User: Which surface of the target does this 65-residue minibinder cover? The target is a STAS/SEC14 domain-containing protein from Pseudomonadota.

Target sequence: MVLRVTHTALVEAVFQESVSAEEIREWLAHIEHLLESKQPFFFIASTLAHTEFAPDYRAIQAFWYRQHKPAFQHYCRGLVRIARDTAEQARLDVPALHRSWGVPYFVTLDKSEGYHWIAEHMMDMGE

Starting binder: MRELTEDDRDDVDFVVVGLLWDGDYDGNAENAEYSVRTFVEENPEHFGDRQEEIIELAREELARN

Predicted starting complex, target first:
Amino acid sequence: MVLRVTHTALVEAVFQESVSAEEIREWLAHIEHLLESKQPFFFIASTLAHTEFAPDYRAIQAFWYRQHKPAFQHYCRGLVRIARDTAEQARLDVPALHRSWGVPYFVTLDKSEGYHWIAEHMMDMGE
Amino acid sequence: MRELTEDDRDDVDFVVVGLLWDGDYDGNAENAEYSVRTFVEENPEHFGDRQEEIIELAREELARN
């Protein structure tokens, strides 16, 4: 075969300023729709400096993940986190979080490295 | 380290993701026990009567290489 065409979704979430519980639920519903449609995807996320989240946002996300973990781990082909600095990278790039996500997971300070990593992993998808 | 049941694994993953993804944990091992305990105690509806067990398991998971 001299031509290969691959199509997948790329989900980018940028959290900034004030993020309400309603906004958290909205973006989780977007991911949920991808899972329900059985579409493979890559996910790239960043949280900008001085972002404030609703007090219960971690519980909302964690509960959602508990409910959807098998589907998420099946359809998410890679997860990239853009860290703001080396201290945040060190917090995020730990074995426990790699194990808990259970998908290919990459932490970088540079968004272009994140896109490159995704592109590399897209070449492995059709298998 | 004890073998985790599926429920224990889900609870530990709940804590690990909740603490590390956008949480208050600073990555310092000395703060791990306090951070884990605070998170579990602030979310009692998710852990029921297994709080102390999950705190121990999550702390061990964060320390595991």
């Amino acid at each position: 075969m001299v031509l290969r065409v691959t199509h997948t979704a790329l989900v980018e979430a940028v959290f900034q300023e004030s993020v309400s519980a309603e906004e958290i639920r909205e973006w989780l519903a977007h991911i949920e729709h991808l899972l329900e449609s059985k579409q493979p995807f890559f996910f790239i996320a960043s949280t900008l400096a001085h972002t404030e989240f609703a007090p219960d946002y971690r519980a909302i996300q964690a509960f959602w993940y508990r409910q959807h973990k098998p589907a998420f781990q099946h359809y998410c082909r890679g997860l990239v986190r853009i860290a703001r600095d080396t201290a945040e990278q060190a917090r995020l790039d730990v074995p426990a979080l790699h194990r808990s996500w259970g998908v290919p997971y990459f932490v970088t300070l540079d968004k272009s490295e994140g896109y490159h990593w995704i592109a590399e992993h897209m070449m492995d998808m059709g298998e | 380290m004890r073998e985790l049941t599926e429920d224990d694994r889900d609870d530990v993953d709940f804590v690990v993701v909740g603490l590390l993804w956008d949480g208050d944990y600073d990555g310092n091992a000395e703060n791990a026990e306090y951070s884990v305990r605070t998170f579990v105690e602030e979310n009692p509806e998710h852990f029921g009567d297994r709080q102390e067990e999950i705190i121990e398991l999550a702390r061990e998971e964060l320390a595991r290489n």

Advisor: It covers a mostly helical surface where the target's Tyr65, Leu97 and Trp101 lie among positively charged Arg58, Arg66, Lys69, Arg81, Arg91 and Arg99. The binder's first helix makes most of the contacts. All structures and outcomes here are computed rather than measured, so experiments could disagree. Each trial alters the parent, meaning the best binder so far, and is compared with it.

User: What do Asp13→Asn in the first helix and Glu61→Tyr in the third do?

Advisor: Predicted binding is greatly reduced. In the parent, these acids form salt bridges with the target's Lys69 and Arg99, respectively. Both charges disappear, but the variant cannot be placed reliably on the target, so its contacts and each substitution's share are unknown.

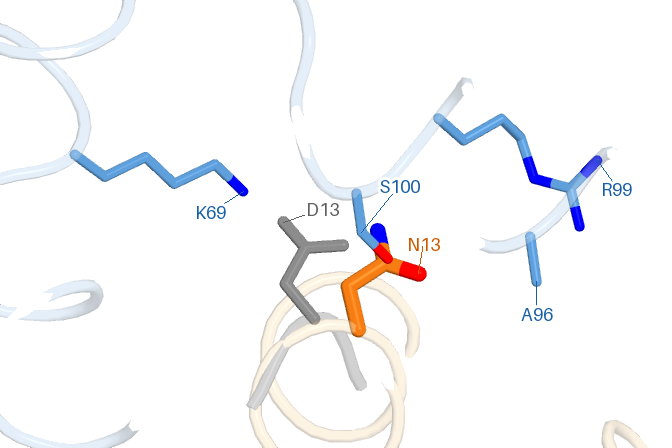
Asp13→Asn, with the old side chain gray, the new one orange, and target Lys69, Ala96, Arg99 and Ser100 blue. Here and below, any dashes link polar atoms that lie close in one sampled model; some don't hold up in repeat predictions, and the text doesn't count them.

User: How about Val17→Thr with Leu20→Met, both in the first helix?

Advisor: The modelled interaction gets weaker. Val17 rests against target Tyr65 and Trp101, whereas the more polar threonine meets Ala62 and Tyr65. Methionine keeps leucine's contact with target Leu97 and reaches Tyr65, Ser100 and Trp101. The binder shifts and its Asp10 loses a salt bridge to target Lys69, though neither substitution can be blamed alone.

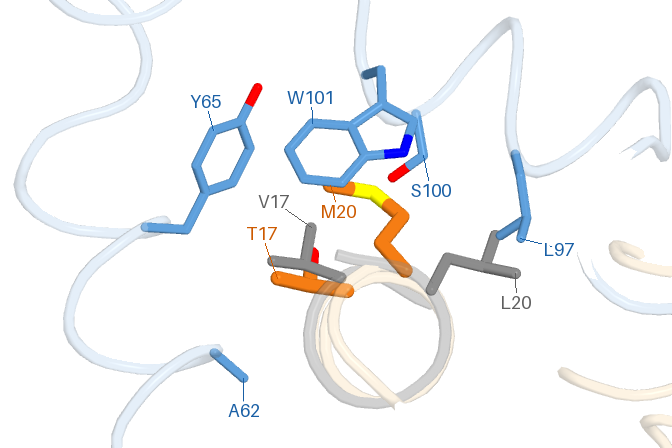
Val17→Thr and Leu20→Met, with the old binder overlaid on the new pose, near target Tyr65, Leu97 and Trp101.

User: And Leu20→Arg alone?

Advisor: It is disfavored by the calculation. Arginine still touches target Leu97 but loses the backbone hydrogen bond to Arg91. A positive charge probably suits this spot poorly, beside a hydrophobic side chain and another arginine.

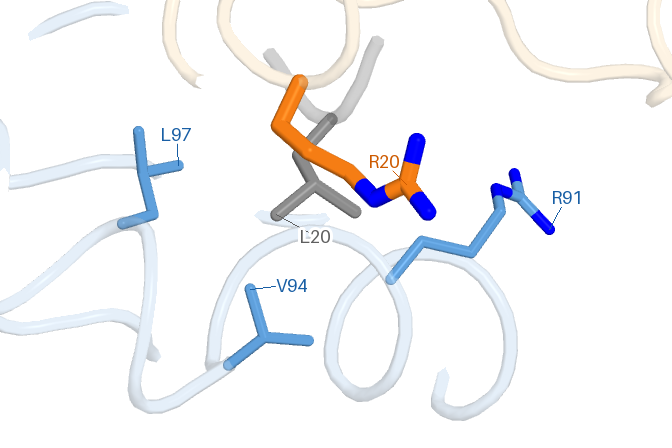
Leu20→Arg beside target Arg91, Val94 and Leu97.

User: What happens with Asp13→Phe?

Advisor: Predicted binding is essentially unchanged, so the parent stays. Aspartate's salt bridge to target Lys69 and hydrogen bond to Ser100 give way to ring packing against Tyr65, Ser100 and Trp101. The new packing may offset the lost polar contacts.

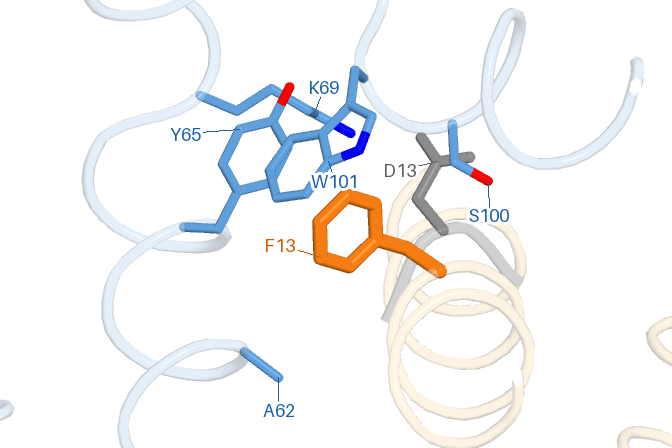
Asp13→Phe with target Tyr65, Lys69, Ser100 and Trp101.

User: What about Trp21→Phe, at the end of the first helix?

Advisor: This is predicted to diminish binding. Tryptophan lies against target Leu79, Arg81, Leu92, Trp101 and Tyr105, with a backbone hydrogen bond to Arg81. Phenylalanine retains only the packing with Arg81 and Trp101, suggesting that its smaller ring underfills the pocket.

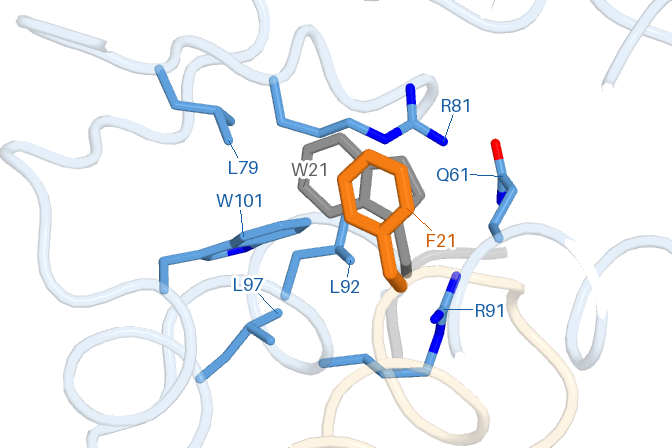
Trp21→Phe among target Leu79, Arg81, Leu92 and Trp101.

User: How does Asp13→Glu fare?

Advisor: The modelled interaction holds about level. The longer acid still pairs with target Lys69 and touches Ser100, although the hydrogen bond to Ser100 goes. The extra length seems tolerated, and the parent keeps aspartate.

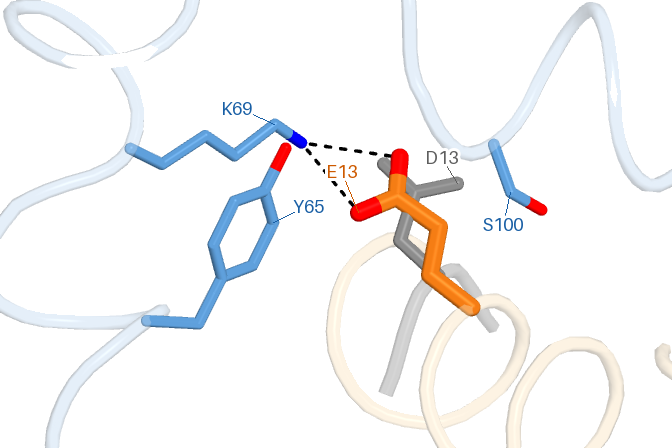
Asp13→Glu near target Tyr65, Lys69 and Ser100.

User: And Val17→Ile with Asn65→Gln, at the binder's C-terminus?

Advisor: Predicted binding barely moves. Isoleucine preserves valine's hydrophobic contacts with target Tyr65 and Trp101 and adds Ser100. Glutamine gains a backbone hydrogen bond to target Arg99, which asparagine only grazes. These additions bring no clear benefit, and neither substitution is kept.

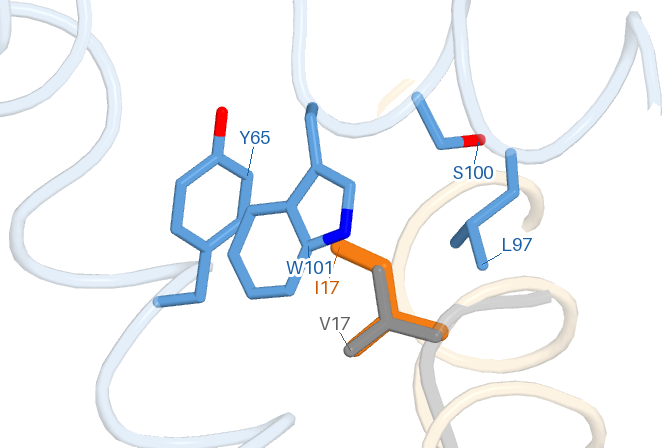
Val17→Ile with target Tyr65, Leu97, Ser100 and Trp101.

User: What comes of Asp10→Trp and Asp13→Ser in the first helix?

Advisor: The calculation disfavors the pair. Both aspartates form salt bridges with target Lys69 in the parent. Tryptophan instead leans on target Ala62 and Arg66, while serine merely touches Ser100. Leaving that lysine without either acidic partner is a plausible cost.

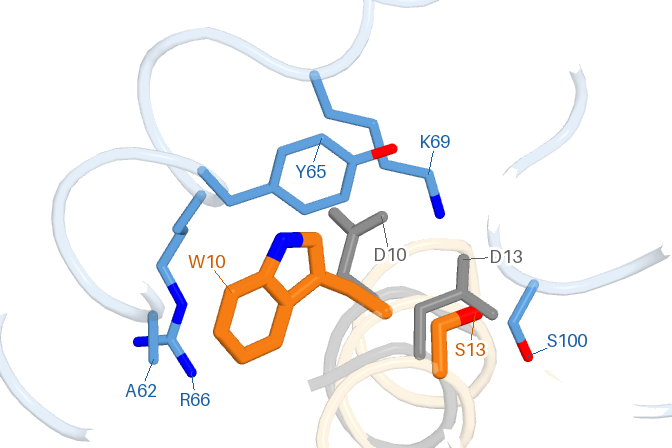
Asp10→Trp and Asp13→Ser near target Ala62, Arg66, Lys69 and Ser100.

User: What about Asp13→Gln with Leu62→Phe in the third helix?

Advisor: The modelled interaction gets much weaker. Glutamine replaces the salt bridge to target Lys69 with a hydrogen bond and leaves Ser100. Phenylalanine settles against target Ala96, which leucine hardly reaches. Meanwhile, binder Trp21 loses its packing with target Leu79, Arg81 and Tyr105. That may contribute, but which substitution causes it is unclear.

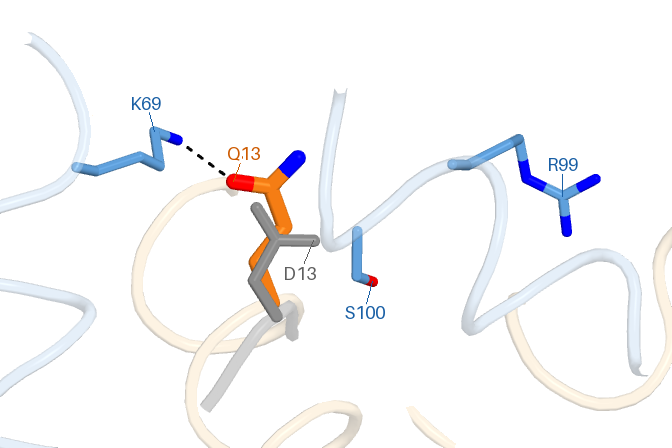
Asp13→Gln beside target Lys69, Arg99 and Ser100.

User: And Tyr25→Phe, in the loop after the first helix?

Advisor: Predicted binding stays about the same. Either ring only brushes target Arg91, so the hydroxyl appears to matter little. Tyrosine remains.

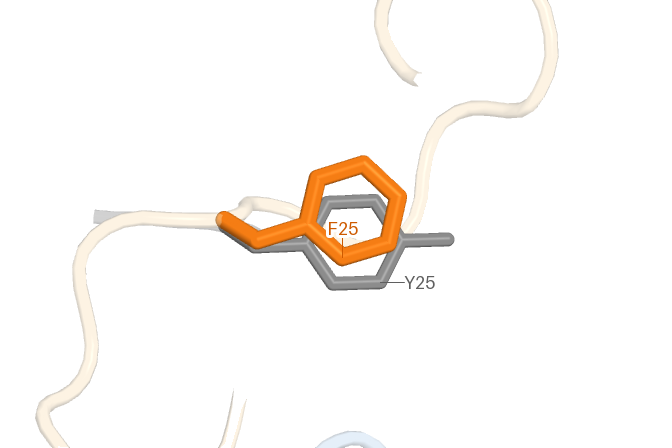
Tyr25→Phe, with no target residue close enough to draw.

User: How do Asp13→Ser and Leu20→Tyr fare together?

Advisor: They are predicted to diminish binding. Serine hydrogen-bonds to target Lys69 in place of the salt bridge. Tyrosine keeps leucine's backbone hydrogen bond to target Arg91 and contact with Leu97, adding packing against Arg91 and Val94. The cost could come from the lost charge, the bulkier ring or both.

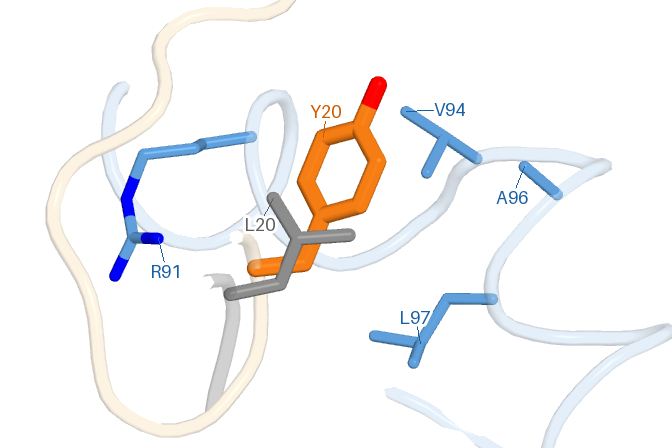
Leu20→Tyr with target Arg91, Val94, Ala96 and Leu97.

User: What does Phe39→Asp do in the second helix?

Advisor: Predicted binding is sharply reduced. Phenylalanine lies against target Arg58, and aspartate forms a salt bridge with it instead. Charged groups must shed water to pair, so the bridge may be a poor replacement for aromatic packing.

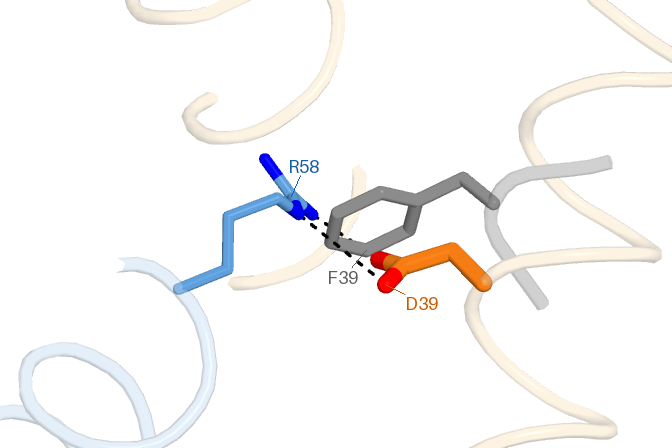
Phe39→Asp beside target Arg58.

User: And Leu19→Trp in the first helix, with Asp24→Glu in the following loop?

Advisor: This trial is strongly disfavored by the calculation. Position 19 has no persistent target contact before or after, and either acid at 24 only skims target Arg58. The contacts do not explain the loss.

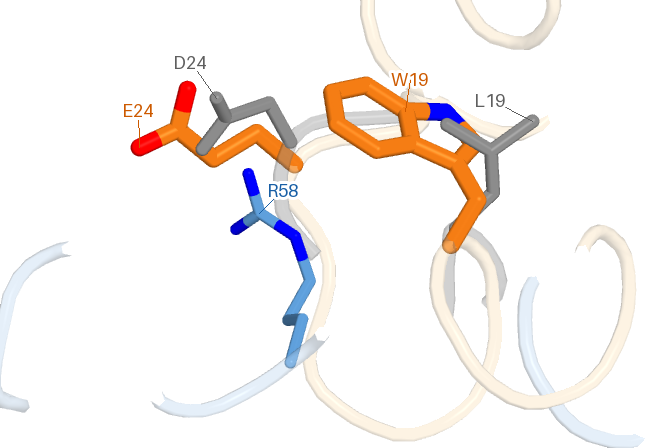
Leu19→Trp and Asp24→Glu with target Arg58.

User: What about Val16→Ile in the first helix and Asp22→Ser just beyond it?

Advisor: The modelled interaction is about as strong as before, and the parent stays. Isoleucine covers target Ala96, Leu97 and Ser100, as valine does. Aspartate touches target Phe53 and Tyr57, hydrogen-bonds to Thr47 and pairs with Arg81, whereas serine simply rests against Tyr57 and Arg58. Those polar bonds look dispensable, unless isoleucine compensates.

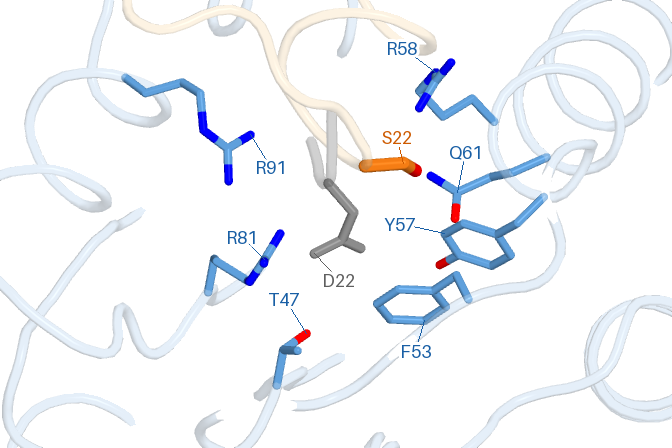
Asp22→Ser among target Thr47, Phe53, Tyr57, Arg58 and Arg81.

User: What is the effect of Leu62→Glu?

Advisor: Predicted binding is reduced. Both side chains make only glancing contact with target Ala96, and binder Asp24 even gains a salt bridge to target Arg84, so the interface offers no clear reason.

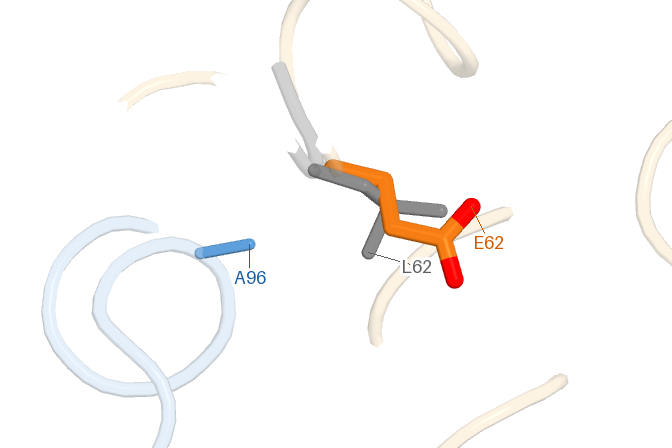
Leu62→Glu near target Ala96.

User: And Leu19→Lys?

Advisor: The modelled interaction gets weaker. Leucine has no lasting target contact, but lysine brings a positive charge close to target Arg58. Binder Trp21 also loses packing with target Leu79, Arg81 and Tyr105, so repulsion may be unsettling this end of the helix.

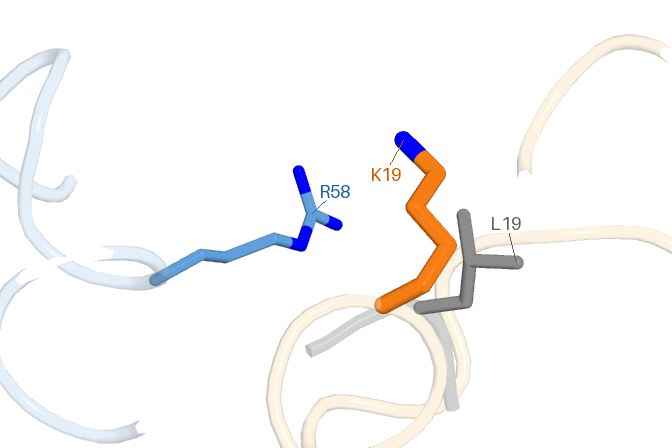
Leu19→Lys beside target Arg58.

User: What happens with Phe14→Ala in the first helix?

Advisor: It is predicted to boost binding, and this variant becomes the parent. Alanine touches target Ala62 and Arg66, as phenylalanine does. Binder Asp13 gains packing with target Lys69, and binder Gly23 a backbone hydrogen bond to target Arg91. The binder's Asp22 switches its salt bridge from target Arg81 to Arg58, while its Trp21 loses target Tyr105. The smaller side chain may let the helix seat more comfortably.

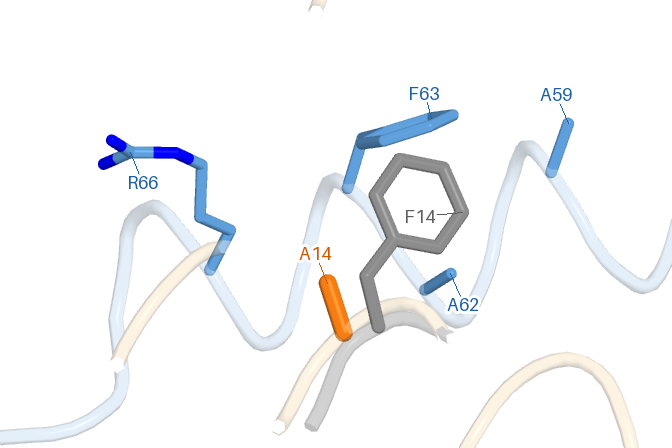
Phe14→Ala with target Ala59, Ala62, Phe63 and Arg66.

User: How about Asp8→Glu in the first helix with Asp22→Pro?

Advisor: Predicted binding is improved over the Ala14 parent, and both substitutions are kept. Neither acid at position 8 contacts the target consistently. Proline gives up aspartate's hydrogen bond to target Tyr57 and salt bridge to Arg58, but lies against both residues. Binder Asp24 now pairs with that arginine and binder Trp21 regains target Tyr105, although binder Asp7 loses a salt bridge to target Arg66. Proline may steady the loop by restricting its backbone, but this trial cannot separate the two substitutions.

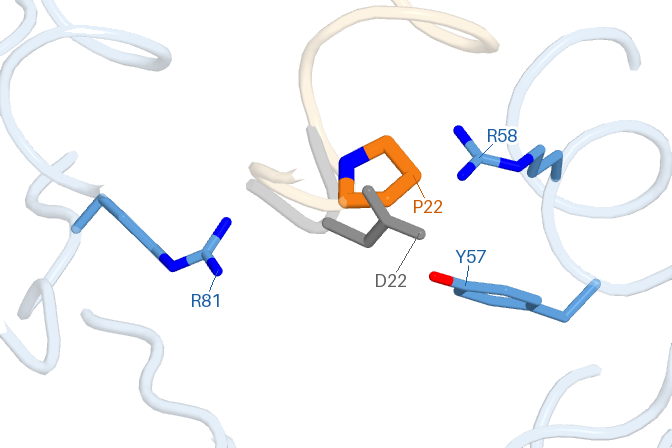
Asp22→Pro near target Tyr57, Arg58 and Arg81.

User: Which design is best overall?

Advisor: The one carrying Asp8→Glu, Phe14→Ala and Asp22→Pro. Its predicted binding is greatly improved over the start, and its interface is modelled with confidence.

Final binder: MRELTEDERDDVDAVVVGLLWPGDYDGNAENAEYSVRTFVEENPEHFGDRQEEIIELAREELARN

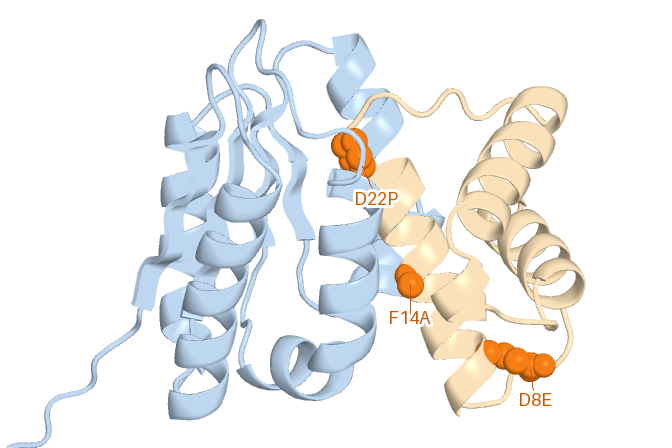
The final complex, with the target pale blue, the binder pale orange and side chains that differ from the start as orange spheres.

User: What does this target want from a binder?

Advisor: The predictions favor a first helix with a hydrophobic face: Val16, Val17 and Leu20 against the target's Tyr65, Leu97 and Trp101 region, and a large Trp21 reaching target Leu79, Arg81 and Tyr105. Isoleucine appears tolerated at 16 and 17, and alanine is preferred to phenylalanine at 14. Near target Arg58, the calculation favors aromatic Phe39 and, at least alongside Glu8, proline at 22.

Around this core, binder Asp10 and Asp13 pair with target Lys69, binder Asp11 with target Arg66, and binder Glu61 with target Arg99. Position 13 also accepts glutamate or phenylalanine, so its charge seems optional.

The predictions argue against shrinking Trp21, placing positive charges at 19 or 20, or putting acids at 39 or 62. They also disfavor the combinations that remove two of the paired acids at once. An added contact or salt bridge does not by itself mean stronger predicted binding.